# Antibody Fv mutations against the toxin RelE

A tryptophan on a strand marks this site on the addiction module toxin RelE from Pseudomonadota, with lysines beside it and helices nearby. Every structure and outcome described here was computed, and none was measured.

Target sequence: MPLPNGVCRLKLKWTRRALQQLKEAQEYISKDNPAAANDVAKHIAEATHLLLTQSQLGRTGRVKGTREWVVNKTPYLLAYTVENNTLQILSVIHSKQNWPRSL

Starting Fv: VH: QVQLQQSGGGSVKPGGSLKLSCSASGFTVGNYDMSWVRQTPEKRLEWVASMDSGGYADYPDTVKGRFTISRDTVKNIVYLQMSSLRSEDTAMYYCVREYGPDFYWGQGTTVTVSS VL: DVLLTQTPLSLPVSLGEQASISCRSSQSVLSFFISPFLEWYLQKPGQSPKLLIYKISERASGVPDRFSGSGSGTDFTLKISRVEAEDLGIYYCFQAFNDRLTFGGGTKLEIK

Predicted complex (target, then binder):
């Protein structure tokens, strides 16, 4: 559904799994370095806001129908879909971990 | 030109049920995220149900299992079915449409749950 | 979920005075994702809430420039530089995330 001047605004949604992964990443880092945990969360937030305006920037994902975006200055990536005018974050994955069988 | 016309409120005893209606004009309810928000006698605003354009419903734990949001996209109506009502459900209930940063609010309908 | 705490709950002012209302969100990882979209609503007596401020500081259409919003992180402020009678009512800060809506407790602005 376009806004004035033809700009299409995506709606941001997160799966429960993706939110849990974000929380777990934040807690893990915060044990040793609370400032680093905050910086990672900020960069992930910046990435989601960028993808809301430029959702095609992510590479075709390893799971069919998904896209992936490496979050700048962090070891994390976002797996997401764009359907029905919605950008949905499916997972927050540490780049050095095994890829999940499902998102 | 957007209008949300609400109906279906009233008084009911604890344990009772009510079904609220929200008739929309000027837009198609199936294309928007629709919510129900209640305002308590103490003037606190509390979210109680949402349905996105894809038909997915969500609720806070306080009403989950007792309240059901639904819609009729042909008649352009959003409903809130309320069951197992308690005195703390007494409030003014608003139907709300999300549009960008602005949430368009209906006129409200009063629900009173008392012995 | 994120909680919003408003202070004060009641704010008596004289016409022409400045009013200042505070909203604090509970600290969580979610704050970075939703804080840039914090809004303020005014509910005048007998009316539904209406949008005043969105994205922390952007005035909605038709809102006078005596209303200003500011803040970052978890702390946000709405200021009214010179209160007029039409400004009376209840002010709410507001956030939405994943179709879950969160409101502050409200601040009633009233004449002394």
């Amino acid at each position: 559904m376009p806004l004035p001047n033809g700009v299409c605004r995506l709606k941001l949604k997160w799966t429960r799994r993706a939110l849990q992964q974000l929380k777990e990443a934040q807690e893990y880092i915060s044990k040793d370095n609370p400032a680093a945990a905050n910086d990672v969360a900020k960069h992930i937030a910046e990435a989601t806001h960028l993808l809301l305006t430029q959702s095609q920037l992510g590479r075709t994902g390893r799971v069919k129908g998904t896209r992936e975006w490496v979050v700048n200055k962090t070891p994390y990536l976002l797996a997401y879909t764009v359907e029905n005018n919605t950008l949905q974050i499916l997972s927050v994955i540490h780049s050095k971990q095994n890829w999940p069988r499902s998102l | 030109q957007v209008q949300l016309q609400q109906s279906g409120g009233g008084s009911v005893k604890p344990g009772g049920s009510l079904k609220l209606s929200c008739s929309a004009s000027g837009f198609t309810v199936g294309n928007y995220d629709m919510s129900w928000v209640r305002q308590t006698p103490e003037k606190r605003l509390e979210w109680v149900a949402s349905m996105d354009s894809g038909g997915y419903a969500d609720y806070p734990d306080t009403v989950k299992g007792r309240f059901t949001i639904s819609r009729d996209t042909v008649k352009n109506i959003v409903y809130l079915q309320m069951s197992s009502l308690r005195s703390e459900d007494t409030a003014m209930y608003y139907c709300v449409r999300e549009y960008g940063p602005d949430f368009y609010w209906g006129q409200g309908t009063t629900v009173t749950v008392s012995s | 979920d994120v909680l919003l705490t408003q202070t004060p709950l009641s704010l008596p002012v004289s016409l022409g005075e400045q009013a200042s209302i505070s909203c604090r969100s509970s600290q969580s990882v979610l704050s970075f994702f939703i804080s840039p979209f914090l809004e303020w609503y005014l509910q005048k007596p007998g009316q539904s809430p209406k949008l005043l401020i969105y994205k922390i500081s952007e005035r909605a259409s038709g809102v006078p420039d005596r209303f200003s919003g500011s803040g970052s992180g978890t702390d946000f402020t709405l200021k009214i530089s010179r209160v007029e009678a039409e400004d009376l009512g209840i002010y709410y800060c507001f956030q939405a995330f994943n179709d879950r809506l969160t409101f502050g407790g409200g601040t009633k602005l009233e004449i002394k």

Numbering runs sequentially along each chain. Antibody residues are labelled heavy-chain or light-chain; the others, such as that tryptophan, W14, belong to RelE. Each round mutated the reference, meaning the best design so far, and was compared with it. Mutations were carried forward only where stated.

## Round 1: light-chain F33K and R100K

Light-chain F33, in CDR-L1, lay against W14, L22, I44 and A45, and its backbone hydrogen-bonded to H49. Light-chain R100 had no stable contact. Predicted binding was greatly reduced, and the complex could not be modelled reliably. A charge in a hydrophobic pocket is the likelier cause, though neither mutation was tested alone.

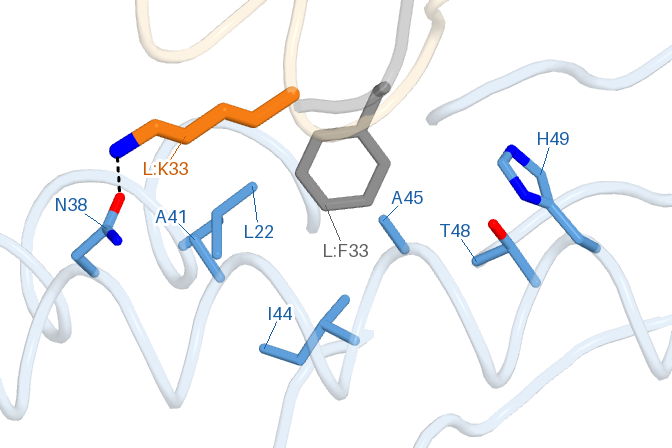
Light-chain F33K, with the old side chain gray, the new one orange, and RelE residues including L22, I44 and A45 blue. Each close-up shows one of several predicted models, with close polar atoms joined by dashes; only those that persist from model to model count as bonds in the text.

## Round 2: heavy-chain E98D and light-chain F32H

Heavy-chain E98, in CDR-H3, formed a salt bridge with K11, while light-chain F32 rested on N38, A41 and K42. Predicted binding improved, making this the reference. The aspartate kept the bridge, and the histidine hydrogen-bonded to N38 while still covering A41 and K42. Heavy-chain D33 gained a bridge to K13, and light-chain V29 lost L22. Either mutation may have refined the polar fit.

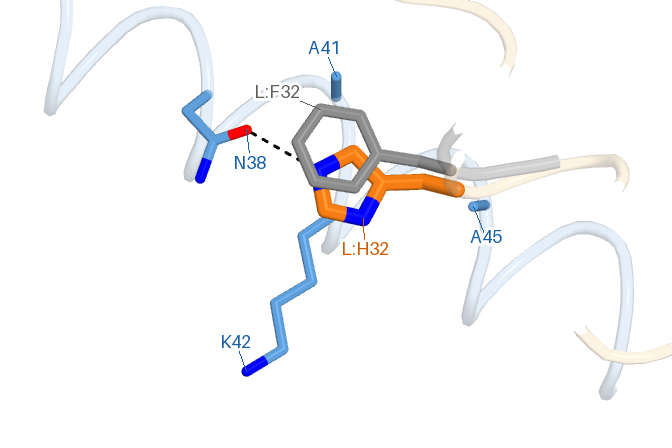
Light-chain F32H beside N38, A41 and K42.

## Round 3: heavy-chain S53T and light-chain P36M

Heavy-chain S53 grazed N84, and light-chain P36 sat against H49. The variant was expected to be a weaker binder. Threonine made no lasting contact, methionine only brushed H49, and light-chain F33 and F37 lost their H49 contacts. Proline's rigidity may hold this part of CDR-L1 in shape.

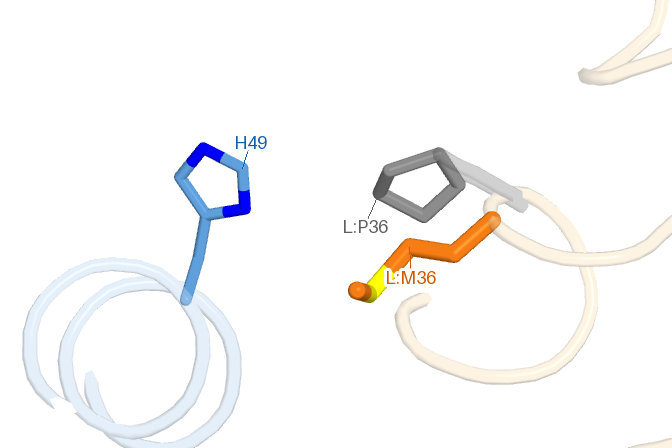
Light-chain P36M beside H49.

## Round 4: heavy-chain D98E and light-chain H32K

Heavy-chain D98 paired with K11, and light-chain H32 met N38, A41 and K42. Predicted binding was weaker. The antibody shifted, leaving the glutamate scarcely touching K11, the lysine without a partner and the H49 contacts broken. A lysine may be unwelcome so near K42.

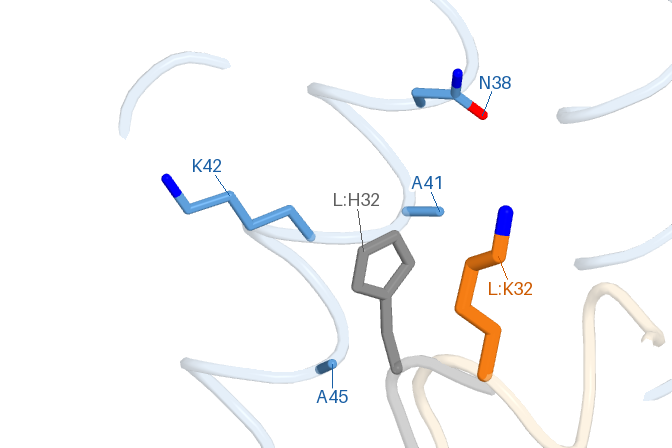
Light-chain H32K with N38, A41 and K42.

## Round 5: heavy-chain Y99H and light-chain V29F

Heavy-chain Y99 skimmed R9 and N85, while light-chain V29 touched Q26. This pair was expected to give a stronger binder and became the reference. The phenylalanine spanned L22, K23 and Q26, whereas the histidine only grazed R9. Heavy-chain D102 gained a salt bridge to R9, and light-chain F33 lost its bond to H49. Broader coverage of the helix plausibly drove the gain.

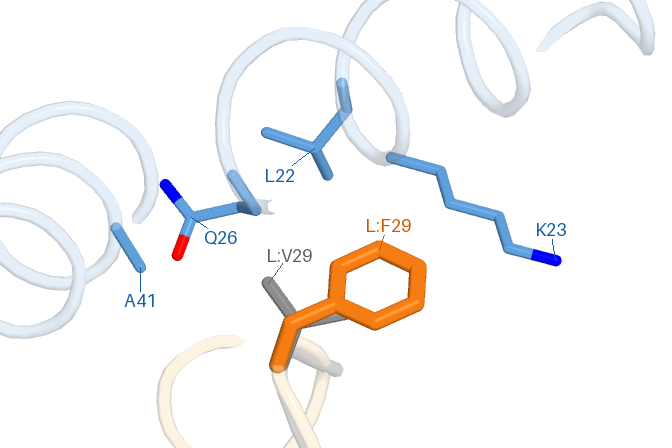
Light-chain V29F with L22, K23 and Q26.

## Round 6: light-chain A60F

Light-chain A60, in CDR-L2, had no regular contact with RelE. Predicted binding was essentially unchanged, and the reference stayed. The phenylalanine found no partner either. The bridge from heavy-chain D102 to R9 disappeared, suggesting that it contributed little.

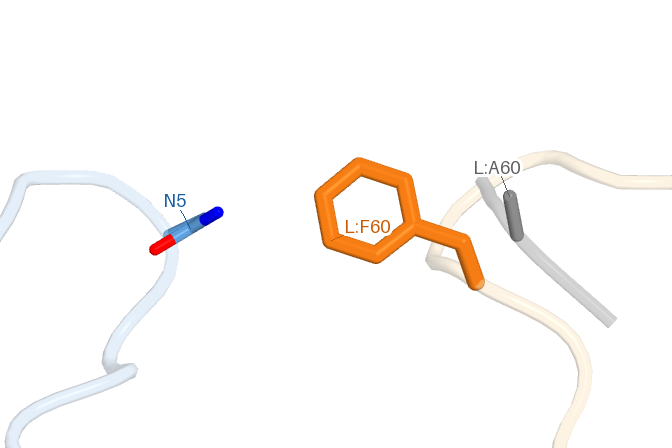
Light-chain A60F with RelE's N5.

## Round 7: light-chain F29V and F33L

Light-chain F29 covered L22, K23 and Q26, and light-chain F33 occupied the pocket beside W14. Predicted binding was much weaker. Valine lost L22 and leucine lost I44, although light-chain L30 and F37 picked up L19 and L12, respectively. Shrinking both side chains probably loosened the hydrophobic packing.

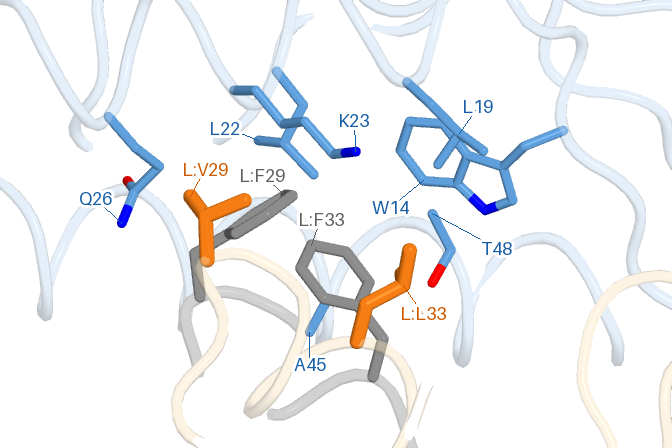
Light-chain F29V and F33L with W14, L22, Q26 and A45.

## Round 8: light-chain F33W

Tryptophan replaced the ring that touched W14, L22, I44 and A45. Predicted binding was reduced. The antibody moved, and the new ring met L22, Q26, A37, V40, A41 and I44, leaving W14 and A45. It was probably too bulky for the original seat.

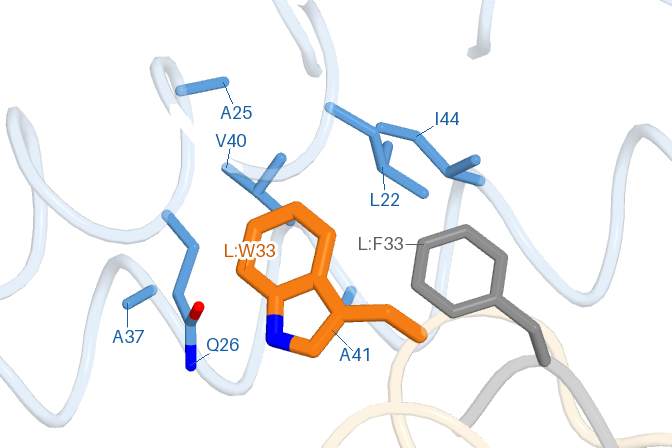
Light-chain F33W near L22, V40 and I44, with the old binder laid onto the new pose.

## Round 9: heavy-chain D102S and light-chain F29N

Heavy-chain D102 bridged to R9, and light-chain F29 lay across L22, K23 and Q26. A weaker binder was predicted. Neither new residue held a contact, though heavy-chain H99 reached N85 and light-chain F37 reached L52. Since the R9 bridge seemed dispensable in round 6, the missing ring is the likelier cause.

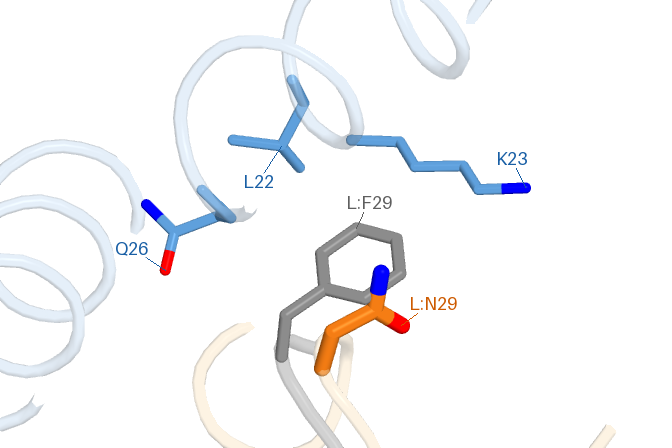
Light-chain F29N with L22, K23 and Q26.

## Round 10: light-chain F97Y and N98P

In CDR-L3, light-chain F97 pressed against W14 and L19, while light-chain N98 touched W14 and hydrogen-bonded to its backbone. Predicted binding was sharply reduced, and no trustworthy pose emerged. Proline cannot reproduce asparagine's hydrogen bonding, and tyrosine's hydroxyl may suit the nonpolar patch poorly; either could be responsible.

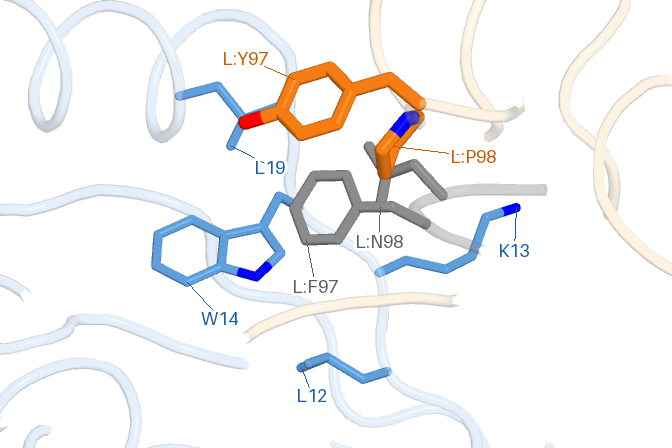
Light-chain F97Y and N98P with K13, W14 and L19.

## Round 11: light-chain H32Q and F97M

Light-chain H32 bonded to N38 and lay on A41 and K42; light-chain F97 contacted W14 and L19. Predicted binding weakened. Glutamine only skimmed the helix, and methionine kept L19 but lost W14. New hydrogen bonds from heavy-chain S53 and H99 to N84 and N85 apparently could not make up for the two rings.

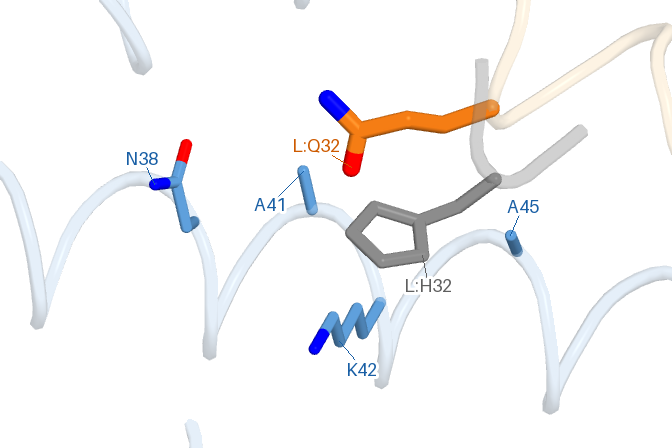
Light-chain H32Q beside N38, A41 and K42.

## Round 12: light-chain L30F and F33Y

Light-chain L30 lightly touched L19 and L22, and light-chain F33 sat in the W14 pocket. The result was expected to be a much weaker binder. In a shifted pose, the new phenylalanine had no stable contact, the tyrosine met only A41, and light-chain H32 came off its helix. Added bulk or a buried hydroxyl may have displaced the loop.

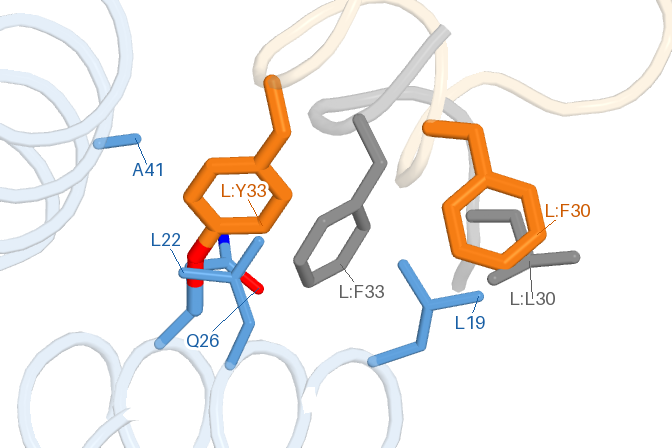
Light-chain L30F and F33Y with L19, L22 and A41, the old binder overlaid on the new pose.

## Round 13: light-chain F29L and F33L

Leucines replaced the ring on L22, K23 and Q26 and the ring in the W14 pocket. Predicted binding was greatly reduced. Light-chain L29 touched Q26 and E27, light-chain L33 kept only W14 and A45, and the R9 bridge was lost. Neither leucine reached L22, again suggesting looser packing.

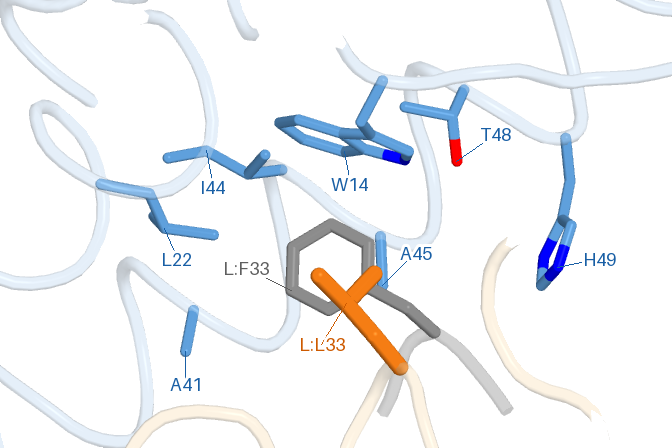
Light-chain F33L with W14, L22, I44 and A45.

## Round 14: heavy-chain D33K

Heavy-chain D33, in CDR-H1, formed salt bridges with K11 and K13. Reversing its charge weakened predicted binding. The lysine found no partner and the antibody shifted: heavy-chain D52 switched from K13 to K11, while heavy-chain D98 and D102 lost their bridges. Repulsion from the basic strand is the likely reason.

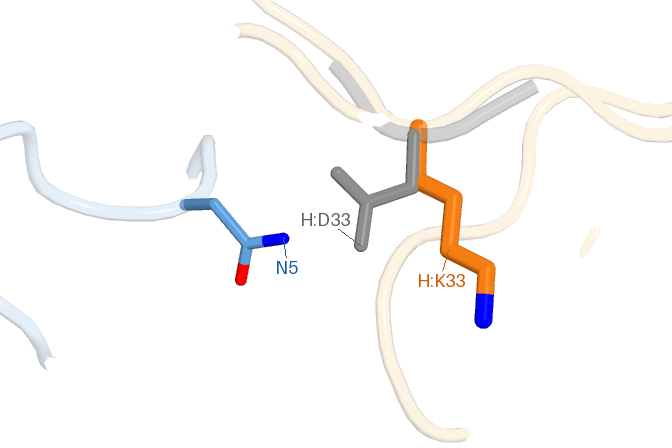
Heavy-chain D33K with RelE's N5, the old binder overlaid on the new pose.

## Round 15: light-chain L30F

Light-chain L30 made only glancing contact with L19 and L22. With phenylalanine there, predicted binding was far weaker. The ring made no lasting contact and the R9 bridge vanished, which hardly explains so large an effect. The leucine may support the loop's shape, and this mutation could account for much of round 12.

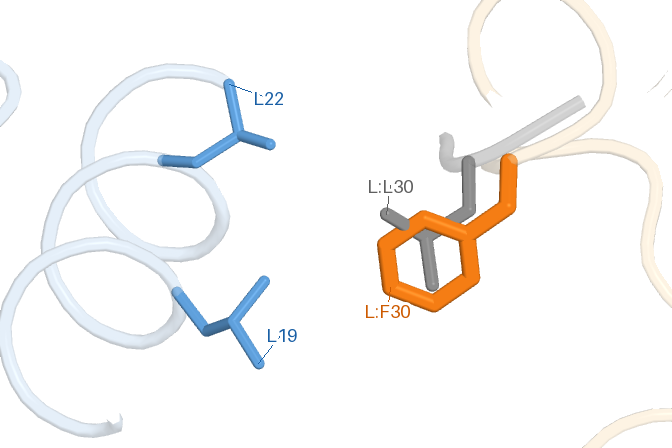
Light-chain L30F beside L19 and L22.

## Round 16: light-chain F33I

Isoleucine replaced the phenylalanine lying against W14, L22, I44 and A45. Predicted binding was stronger, and the variant became the reference. Isoleucine touched only W14 and A45, but its backbone regained the hydrogen bond to H49. Light-chain F37 left H49 and gained L12, and the R9 bridge was lost. Branching near the backbone may seat the loop better. Leucine had not restored that bond, but was only tried alongside loss of light-chain F29.

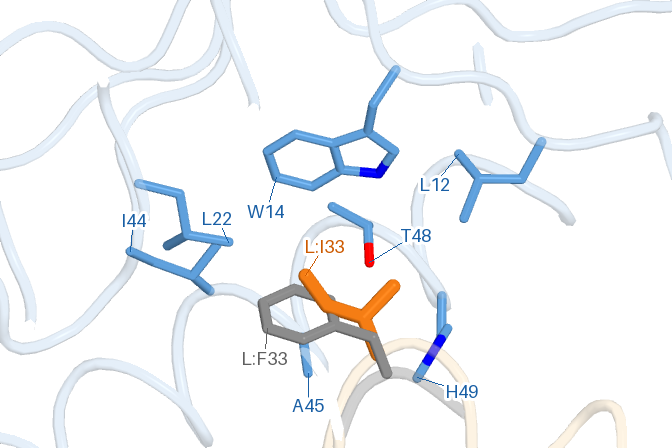
Light-chain F33I with W14, A45 and H49.

## Round 17: light-chain P36M and F37L

Light-chain P36 rested on H49, and light-chain F37 on L12 and L52. Predicted binding was reduced. In a shifted pose, methionine reached A45, T48, H49 and L52, leucine kept only L12, and light-chain I33 lost its bond to H49. As in round 3, removing the proline may have disturbed the loop.

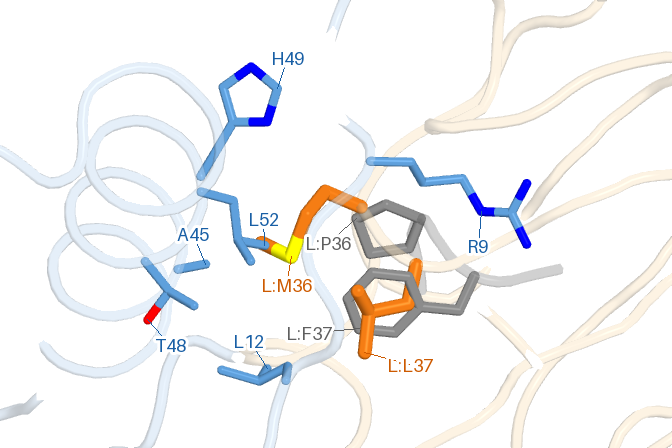
Light-chain P36M and F37L with L12, H49 and L52.

## The final design and what RelE asks of a binder

The best design came from round 16 and carried heavy-chain E98D and Y99H with light-chain V29F, F32H and F33I. It was expected to be a much stronger binder than the starting Fv, and its interface was modelled with confidence.

Final Fv: VH: QVQLQQSGGGSVKPGGSLKLSCSASGFTVGNYDMSWVRQTPEKRLEWVASMDSGGYADYPDTVKGRFTISRDTVKNIVYLQMSSLRSEDTAMYYCVRDHGPDFYWGQGTTVTVSS VL: DVLLTQTPLSLPVSLGEQASISCRSSQSFLSHIISPFLEWYLQKPGQSPKLLIYKISERASGVPDRFSGSGSGTDFTLKISRVEAEDLGIYYCFQAFNDRLTFGGGTKLEIK

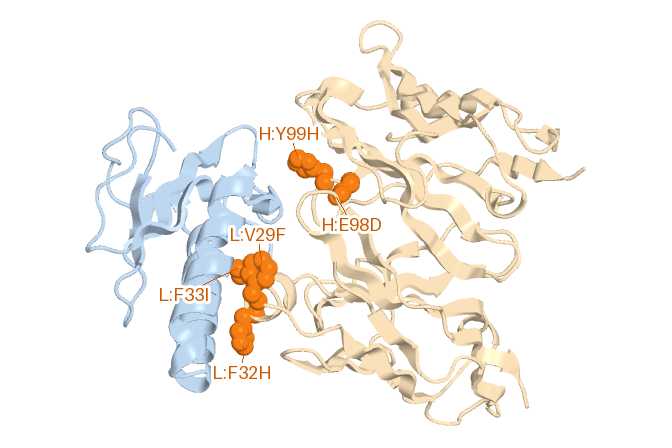
The final complex, with RelE pale blue, the antibody pale orange and side chains that differ from the start as orange spheres.

The predictions favored acidic residues facing K11 and K13, supplied by heavy-chain D33, D52 and D98 and light-chain D99. Around W14 they favored hydrophobic packing from light-chain I33 and F97, with light-chain N98 bonding to the target's backbone. Along the helices, the preferred light-chain residues were an aromatic F29 over L22, K23 and Q26, a leucine at position 30 by L19, a hydrogen-bonding H32 at N38, a rigid P36 against H49, and F37 between L12 and L52. Several of these preferences rest on paired mutations or on contacts alone.

The predictions argued against lysine at heavy-chain position 33 or light-chain positions 32 and 33. In the light chain, they also disfavored phenylalanine at 30, tryptophan or tyrosine at 33, smaller side chains at 29 and methionine at 36. Extra contacts did not improve predicted binding when they came with a shift of the whole antibody.